# A minibinder for a bacterial tRNA-uridine aminocarboxypropyltransferase

A tryptophan, its broad indole ring able both to pack against side chains and to donate a hydrogen bond, is the most distinctive residue at this site on a bacterial tRNA-uridine aminocarboxypropyltransferase. Nothing here is measured: all structures and effects on binding are model predictions.

Target sequence: MPPRAARPPRCTRCNLAKHLCLCAEVPQVETRTRFVFLQHVMEVSKRSNTGGVAAIALSNAKLLIHGSMAGTLDMEILSEPGTWLLFPDGPTAPPDAPPPRQVVVLDANWSQARRMTQRLPELRALPRLVLPPPEPGLLMLREPSHPAGMSTLDAVARAVALLEGPEVAAPLARLAALRVRRIADCGTLN

Starting binder: NRKYTEEQKKWVRLELIEENEYGLTEAIKVLKELDGKSSELYTKQIISGIKGYTKTIKELKKLMQ

Computed backbone of the complex, before any changes:
């Protein structure tokens, strides 16, 4: 593997290589649902920041960093009524529950996300929002931030589609698709 | 519409391999820690992810040859 110093520069916002940067294409999306992104600090420098991009695109969003040197995040927002967690394992909502007022999204690798759901009291009992599995056999740019290898951006676009309809989600879905196409055009197509 | 240099293409492939290898390692860690209380859906998604990471790494490594 080549040394890290030889790598091309990365965009400080979306964390893609600068030649693939999505920031000029990020839409403004209004949702009734608030999205609270809980980003694991150890992942910020290691991967594309599709969670940060999603948080910028959504006008009704907050970004919290978990595990920082400060150690003291304001987790009070996670205790508000109507909060669900985007995660496929854990408590289910009552069958006739109203839609969530806010959804917590974990931007963390598989093992960090699982540990967060088990160890953080603010997450442990939250009803889960569960996404259908992605279509098999498609070219997917898998990230270690969500089950089934979805990017955080893709997962959020699908959550918005589920909660607020495909028209509200469409600009996010197009951004997620653009990311896949741009990376594929550069890396997987000649 | 975009054109990329061969160096840019090489680095994207290397970064994708690295990301998929990291995802594979982390997914395997979680699979080993699962118990009978984890949902079937979660377990299936982890296994599907492992299969997908493995296939993607293999395909990308072929492009690097």
């Amino acid at each position: 593997m080549p040394p890290r110093a030889a790598r091309p520069p990365r965009c400080t916002r979306c964390n893609l290589a600068k030649h693939l940067c999505l920031c000029a294409e990020v839409p403004q999306v209004e949702t009734r649902t608030r999205f609270v992104f809980l980003q694991h600090v150890m992942e910020v420098s290691k991967r594309s920041n599709t969670g940060g991009v999603a948080a910028i695109a959504l006008s009704n969003a907050k970004l919290l960093i978990h595990g920082s040197m400060a150690g003291t995040l304001d987790m009070e927002i996670l205790s508000e009524p109507g909060t669900w967690l985007l995660f496929p394992d854990g408590p289910t909502a009552p069958p006739d529950a109203p839609p969530p007022r806010q959804v917590v999204v974990l931007d963390a690798n598989w093992s960090q996300a699982r540990r967060m759901t088990q160890r953080l009291p603010e997450l442990r009992a939250l009803p889960r929002l569960v996404l259908p599995p992605p279509e098999p056999g498609l070219l997917m740019l898998r990230e270690p931030s969500h089950p089934a290898g979805m990017s955080t951006l893709d997962a959020v676009a699908r959550a918005v589609a589920l909660l607020e309809g495909p028209e509200v989600a469409a600009p996010l879905a197009r951004l997620a698709a653009l990311r896949v196409r741009r990376i594929a055009d550069c890396g997987t197509l000649n | 519409n975009r054109k990329y240099t061969e160096e840019q293409k090489k680095w994207v492939r290397l970064e994708l391999i690295e990301e998929n290898e990291y995802g594979l390692t982390e997914a395997i860690k979680v699979l080993k820690e699962l118990d009978g209380k984890s949902s079937e859906l979660y377990t299936k998604q982890i296994i599907s992810g492992i299969k997908g990471y493995t296939k993607t790494i293999k395909e990308l490594k072929k492009l690097m040859q």

The binder has two helices. The first runs from the target's His19 and Cys186, past its arginine-rich N-terminus, to that tryptophan, Trp110. The connecting loop meets the target's Pro88 and Asp89, and the second helix returns past Trp110. Each variant is compared with the baseline, the best design so far.

## Q8H, L14F, Y42H

What this variant does to predicted binding is essentially nothing, so the baseline stays. Binder His8 keeps the contact with the target's His19, and binder Phe14 spreads over target residues Met1 to Pro3. The smaller ring at 42 holds the target's Pro88 and Asp89 but loses Phe87 and Pro147. Gains and losses may cancel.

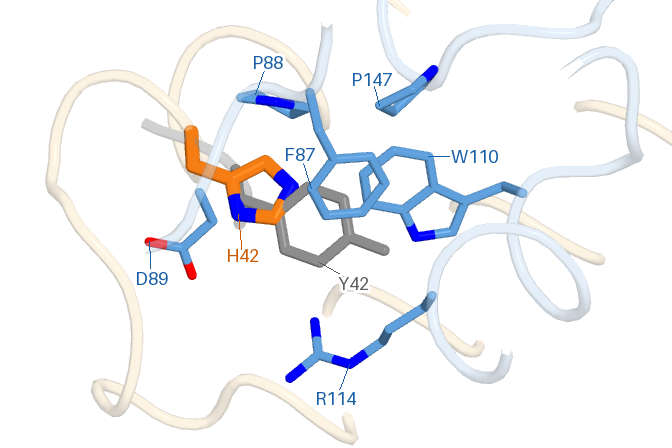
Y42H beside the target's Phe87, Pro88 and Asp89, with the old side chain gray, the new one orange and target residues blue. Only one of the repeated predictions is pictured each time, with dashes for its possible hydrogen bonds; a bond that most other predictions lack is treated as absent in the text.

## Y4N, L14F, E18G, Y53L

All told, this variant is predicted to bind much more weakly. Binder Asn4 abandons the target's His19, Leu20, Asp185 and Cys186, and glycine at 18 cannot pair with target Arg7. Binder Leu53 still touches target Trp110 but has no hydroxyl to hydrogen-bond with it. The pose shifts. L14F also appeared in the neutral variant, making it a less likely cause.

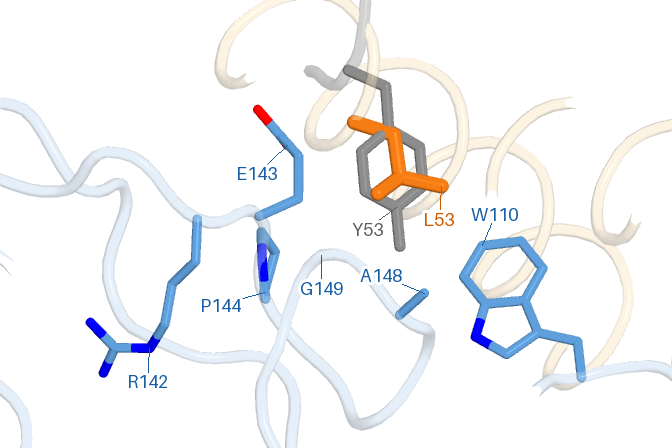
Y53L near the target's Trp110 and Ala148.

## R13E, E21W, E33D, I46E

If the binder undergoes these replacements, its complex is expected to form far less readily. The model cannot place it reliably, so only the old contacts offer clues. Binder Arg13 hydrogen-bonded to the target's Gly187 backbone, and binder Glu33 paired with target Arg114. I46E puts a charge where a hydrocarbon lay against target Trp110, which is plausibly costly.

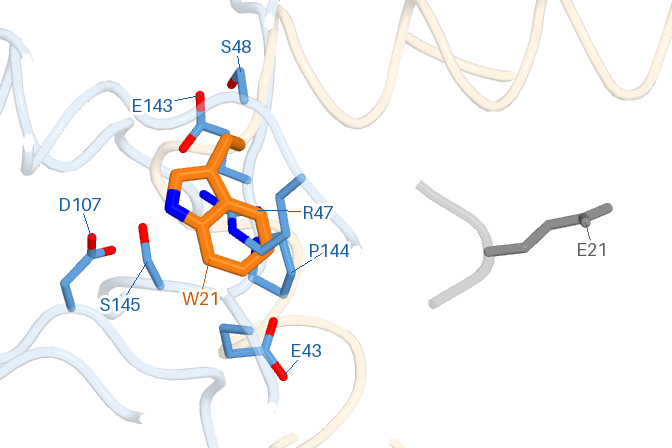
E21W laid onto the earlier design's pose, near the target's Glu43, Arg47 and Ser48.

## Y4L, K9W, S39H

Given these replacements, the model expects diminished binding. Of the target patch that binder Tyr4 covered, leucine retains only His19, suggesting that hydrophobicity cannot substitute for a flat ring. Tryptophan at 9 meets target Cys186, as lysine did. Binder His39 bonds to target Asp89 but loses the Pro88 backbone, and the pose moves.

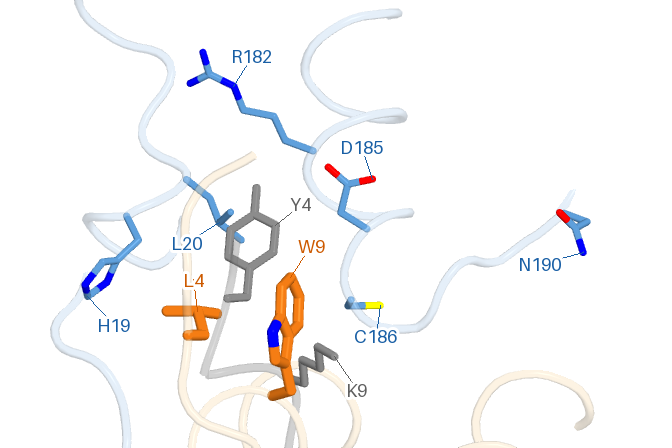
Y4L and K9W near the target's His19, Leu20, Asp185 and Cys186.

## R2K, V12W, E26N, Q45M

For this binder, these replacements hinder predicted binding. Binder Lys2 loses the hydrogen bond to the target's His19 backbone. Though larger than valine, binder Trp12 keeps only target Cys186, leaving Leu20 and Gly187. Shortening position 26 gives up the hydrogen bond to target Ser111, and binder Met45 loses target Pro147.

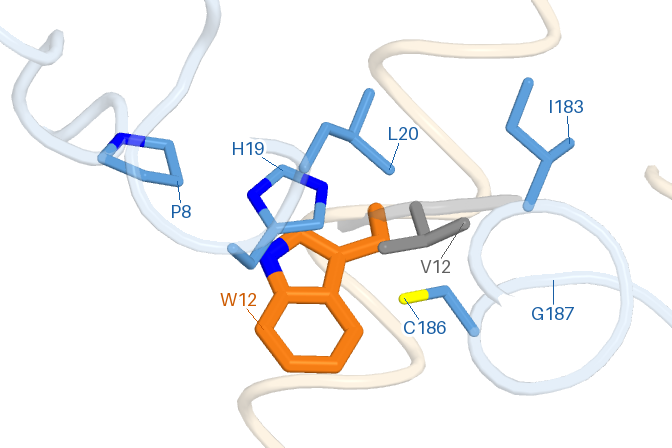
V12W near the target's Leu20, Cys186 and Gly187.

## K10R, W11E, V12T, S38N

What this variant does to predicted binding is improve it, and it becomes the baseline. Binder Glu11 trades tryptophan's broad contact with the target's N-terminus for a salt bridge to Arg4. Binder Thr12, similar to valine in shape, adds a hydrogen bond to target His19. Binder Asn38 bonds to target Asp89, while binder Arg10 only grazes target Pro2. The new polar pairings probably help, though none is isolated.

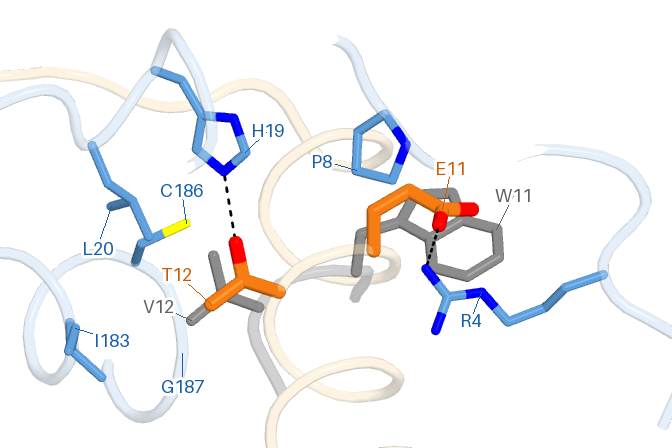
V12T and W11E near the target's Arg4, Pro8, His19 and Cys186.

## A27F, Q45V, L60R

All told, this variant binds far more weakly in the model. Binder Phe27 touches target Trp110 as alanine did, but binder Ile46 loses its contact with that indole and Tyr53 its hydrogen bond. The added ring may crowd them out. Binder Val45 moves from the target's Pro88 to Ala148, and arginine at 60 finds no lasting partner.

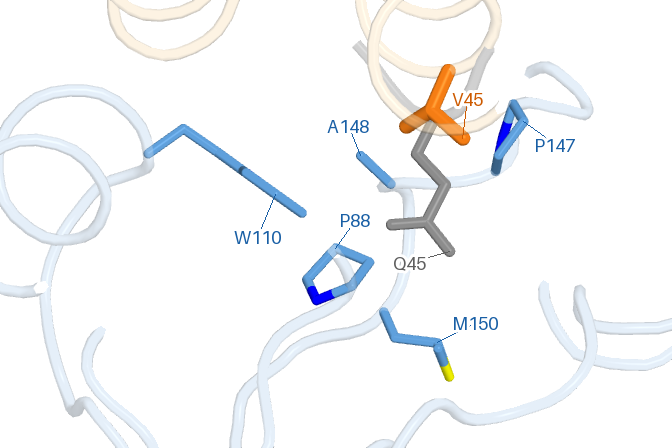
Q45V near the target's Pro88, Trp110 and Ala148.

## Y4R, E19T, E33Q, N38R

With these replacements, the complex is predicted to form much less readily, and no dependable pose emerges. The binder loses its ring beside target His19, its charge opposite target Arg114 and the asparagine that bonded to target Asp89. Every replacement also raises the binder's net charge, which may suit this arginine-rich surface poorly.

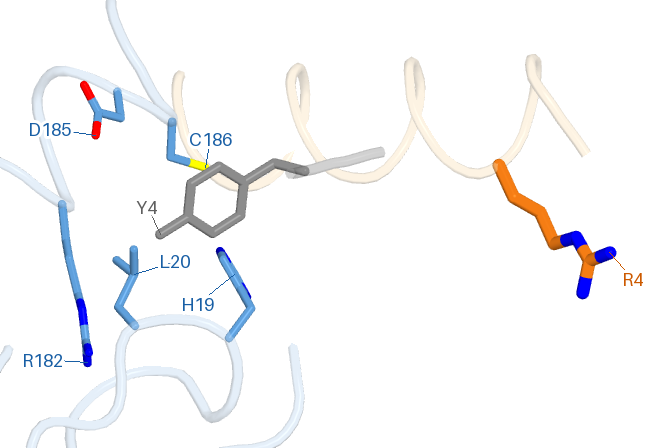
Y4R laid onto the earlier design's pose, near the target's His19, Arg182 and Asp185.

## G23Q, I46L, L60Q, M64L

Given these replacements, the model expects improved binding, and all are carried forward. Binder Leu46 stays against target Trp110. Binder Gln23 and Gln60 make only glancing contacts, and Leu64 has no stable partner. Elsewhere, binder Glu11 pairs with target Arg7, but some backbone hydrogen bonds disappear. The contacts do not clearly explain the gain; glutamine may steady the first helix better than flexible glycine.

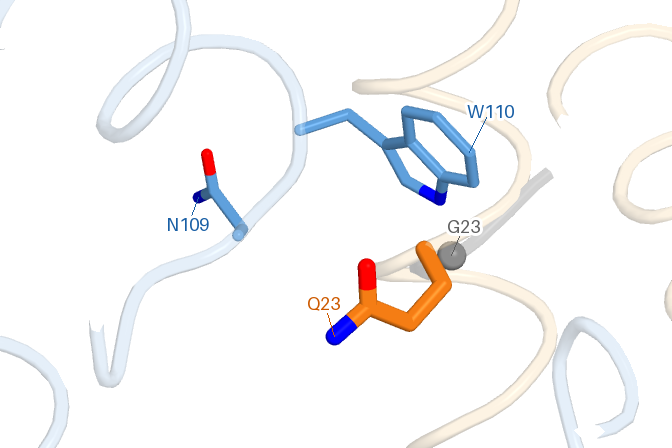
G23Q beside the target's Asn109 and Trp110.

## E11F, L16R, E18S

For this binder, these replacements severely hinder predicted binding, leaving its placement uncertain. Binder Glu11 paired with the target's Arg7, and Glu18 with Arg4 and Arg7; neither phenylalanine nor serine can do that. L16R also puts a charge where leucine lay against target Ile183.

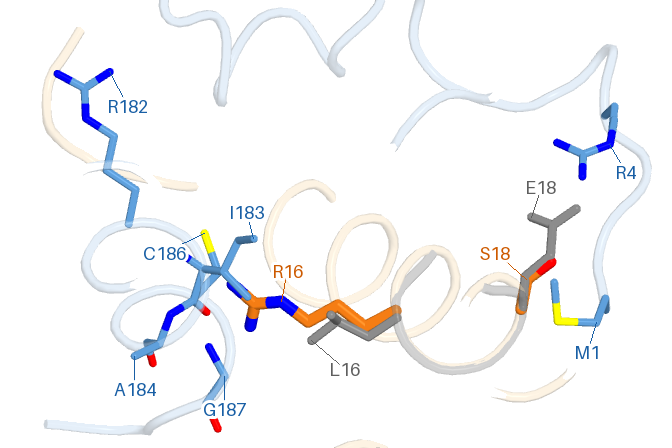
E18S and L16R laid onto the earlier design's pose, near the target's Arg4, Arg182 and Ile183.

## E11Q, L34Y, L46Y, K55P

What this variant does to predicted binding is reduce it sharply. Binder Gln11 bonds to the target's Ala6 backbone but forfeits the Arg7 salt bridge. The tyrosine at 34 meets target Arg114 and Gln118, and the one at 46 meets Trp110. Position 55 lies off the interface, but proline lacks a backbone NH and may disrupt the second helix.

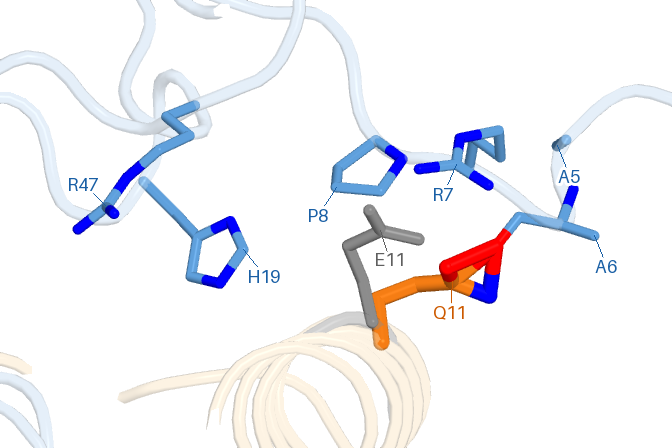
E11Q near the target's Ala6, Arg7 and Pro8.

## Y22E, L24K, L34V

All told, this variant is predicted to bind more strongly, and it becomes the baseline. Binder Glu22 keeps tyrosine's hydrogen bond to target Asn109, but loses those to Glu43 and Gln112 and sits near Glu43's like charge. Binder Lys24 has no persistent contact, and Val34 only brushes target Arg114. Binder Tyr42 gains a hydrogen bond to that arginine, but the contacts leave the improvement largely unexplained.

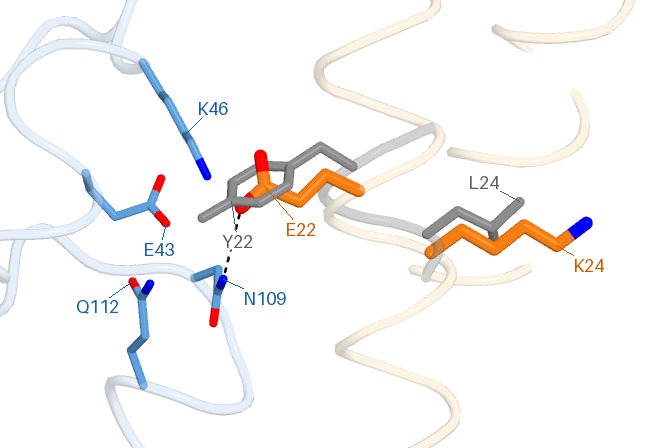
Y22E and L24K, with the target's Glu43, Lys46, Asn109 and Gln112.

## E15D, V30Q, S39Y

If the binder undergoes these replacements, the modelled complex forms far less readily. The shorter acid at 15 holds the target's Arg7 but loses Arg10. Binder Gln30 keeps target Trp110 while leaving Ser111 and Arg114. Binder Tyr39 loses serine's hydrogen bonds to target Pro88 and Asp89. The pose shifts, as in the variant carrying S39H, suggesting that this loop position needs a small residue.

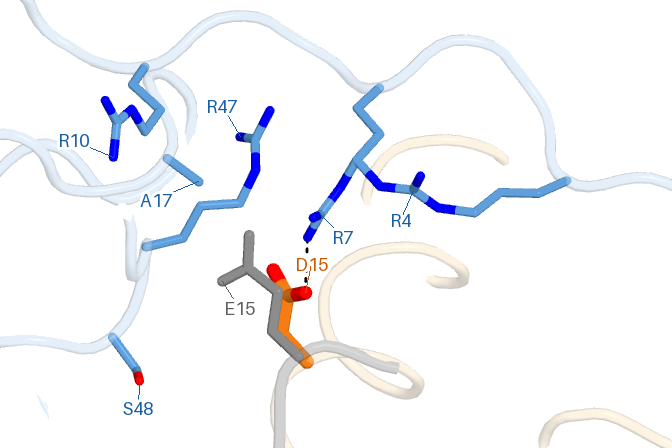
E15D near the target's Arg4, Arg7 and Arg10.

## Q8M, E33D, Y53I

Given these replacements, the model expects greatly diminished binding. Binder Met8 leaves the target's His19 for Pro8, while binder Asp33 preserves the salt bridge to target Arg114. Binder Ile53 loses target Trp110 and Ala148. Like Y53L, this removes the hydrogen bond to the indole, making it a recurring suspect.

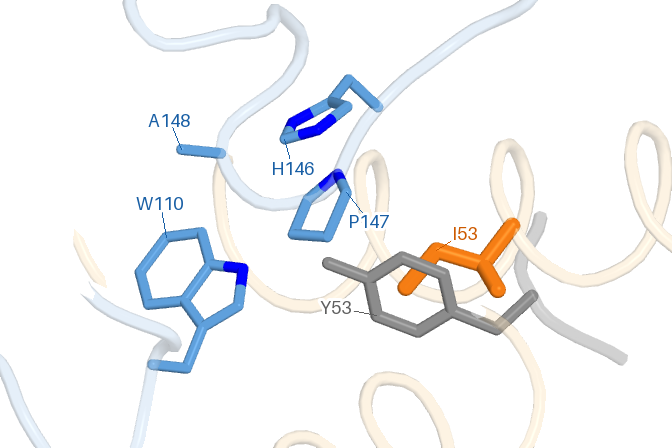
Y53I near the target's Trp110, His146 and Ala148.

## R2Q, E22K, Q45R, L63Y

For this binder, these replacements are predicted to hinder binding badly. Binder Gln2 loses the target's His19 and Arg182. Binder Lys22 might seem suited to target Glu43, yet it forms no salt bridge and loses Asn109. Binder Arg45 exchanges target Pro88 for the Leu131 backbone, and tyrosine at 63 simply retains target Thr188.

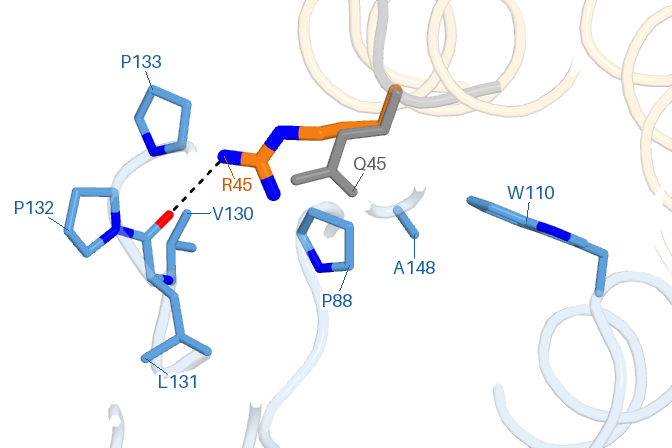
Q45R near the target's Pro88 and Leu131.

## Y4W, E18R, E22D, Y42R

What this variant does to computed binding is weaken it greatly. Binder Trp4 keeps its patch and hydrogen-bonds to target Asp185. However, binder Arg18 exchanges salt bridges with the target's Arg4 and Arg7 for a like-charge approach to Arg47, probably a repulsive one. Binder Asp22 no longer reaches target Asn109, binder Arg42 keeps only Trp110, and the pose changes.

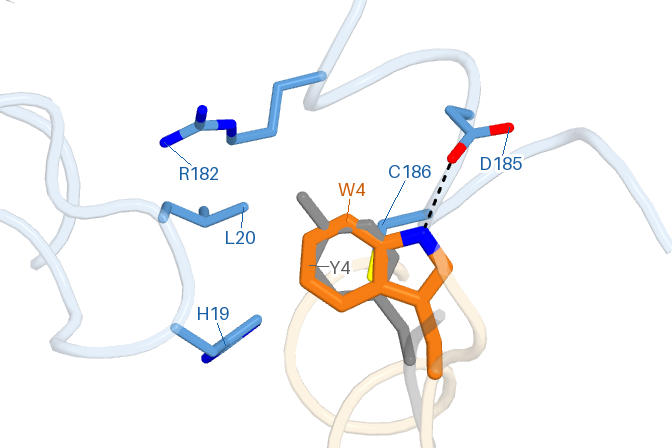
Y4W near the target's His19, Arg182, Asp185 and Cys186.

## Y4F, E11D, L46I, T56S

All told, this variant is predicted to bind about as well, and the baseline stays. Binder Phe4 retains the target's His19, Asp185 and Cys186, so the hydroxyl appears dispensable. Binder Asp11 switches from target Arg4 and Arg7 to Arg47. Binder Ile46 still meets target Trp110, and T56S loses only a faint touch on target His146.

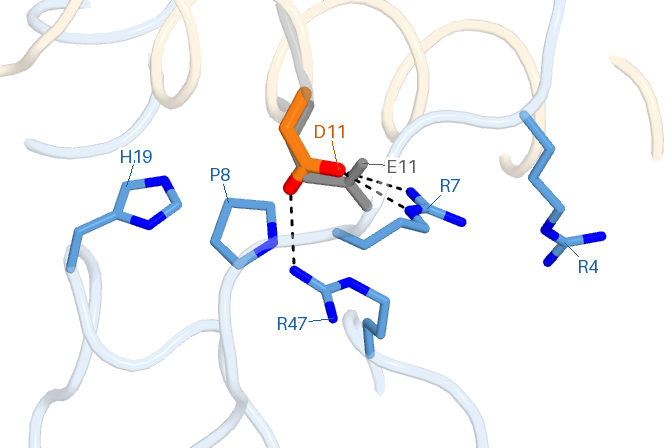
E11D among the target's Arg4, Arg7 and Arg47.

## What this target wants

The best design is the baseline established by Y22E, L24K and L34V. It also carries K10R, W11E, V12T, S38N, G23Q, I46L, L60Q and M64L. Its predicted binding is far better than the starting binder's, and its interface is modelled with confidence.

Final binder: NRKYTEEQKRETRLELIEENEEQKTEAIKVLKEVDGKNSELYTKQLISGIKGYTKTIKEQKKLLQ

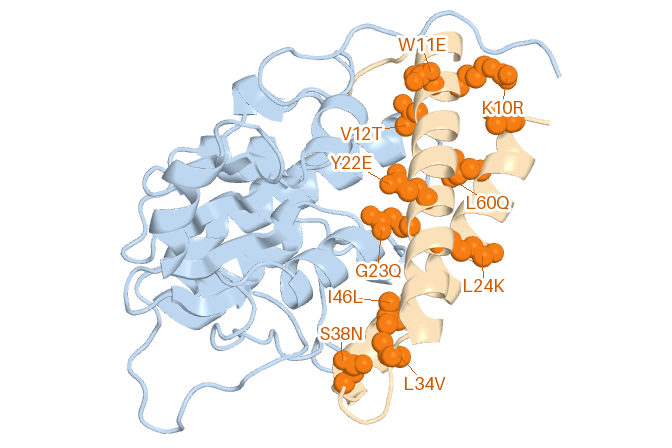
The whole final complex, with the target pale blue, the binder pale orange and side chains that differ from the start as orange spheres.

Because replacements came in groups, each position's preference is an inference. Around the target's Trp110, the predictions favor small Ala27 and Val30 on the binder, leucine or isoleucine at 46, and Tyr53 for its hydrogen bond. Opposite the target's N-terminal arginines, they favor an acid at 11 and glutamates at 15 and 18. Binder Glu33 provides a similar pairing with target Arg114.

At the target's His19 and Cys186, they favor tyrosine or phenylalanine at binder position 4 and a compact threonine at 12. At the target's Pro88 and Asp89, they favor binder Asn38, Ser39, a ring at 42 and Gln45. Binder Glu22 and Glu26 supply hydrogen bonds to the target's Asn109 and Ser111.

The predictions argue against removing or reversing the acids that face arginines, adding bulk at binder positions 12, 27 or 39, placing charge at 16 or 46, and putting proline inside a helix.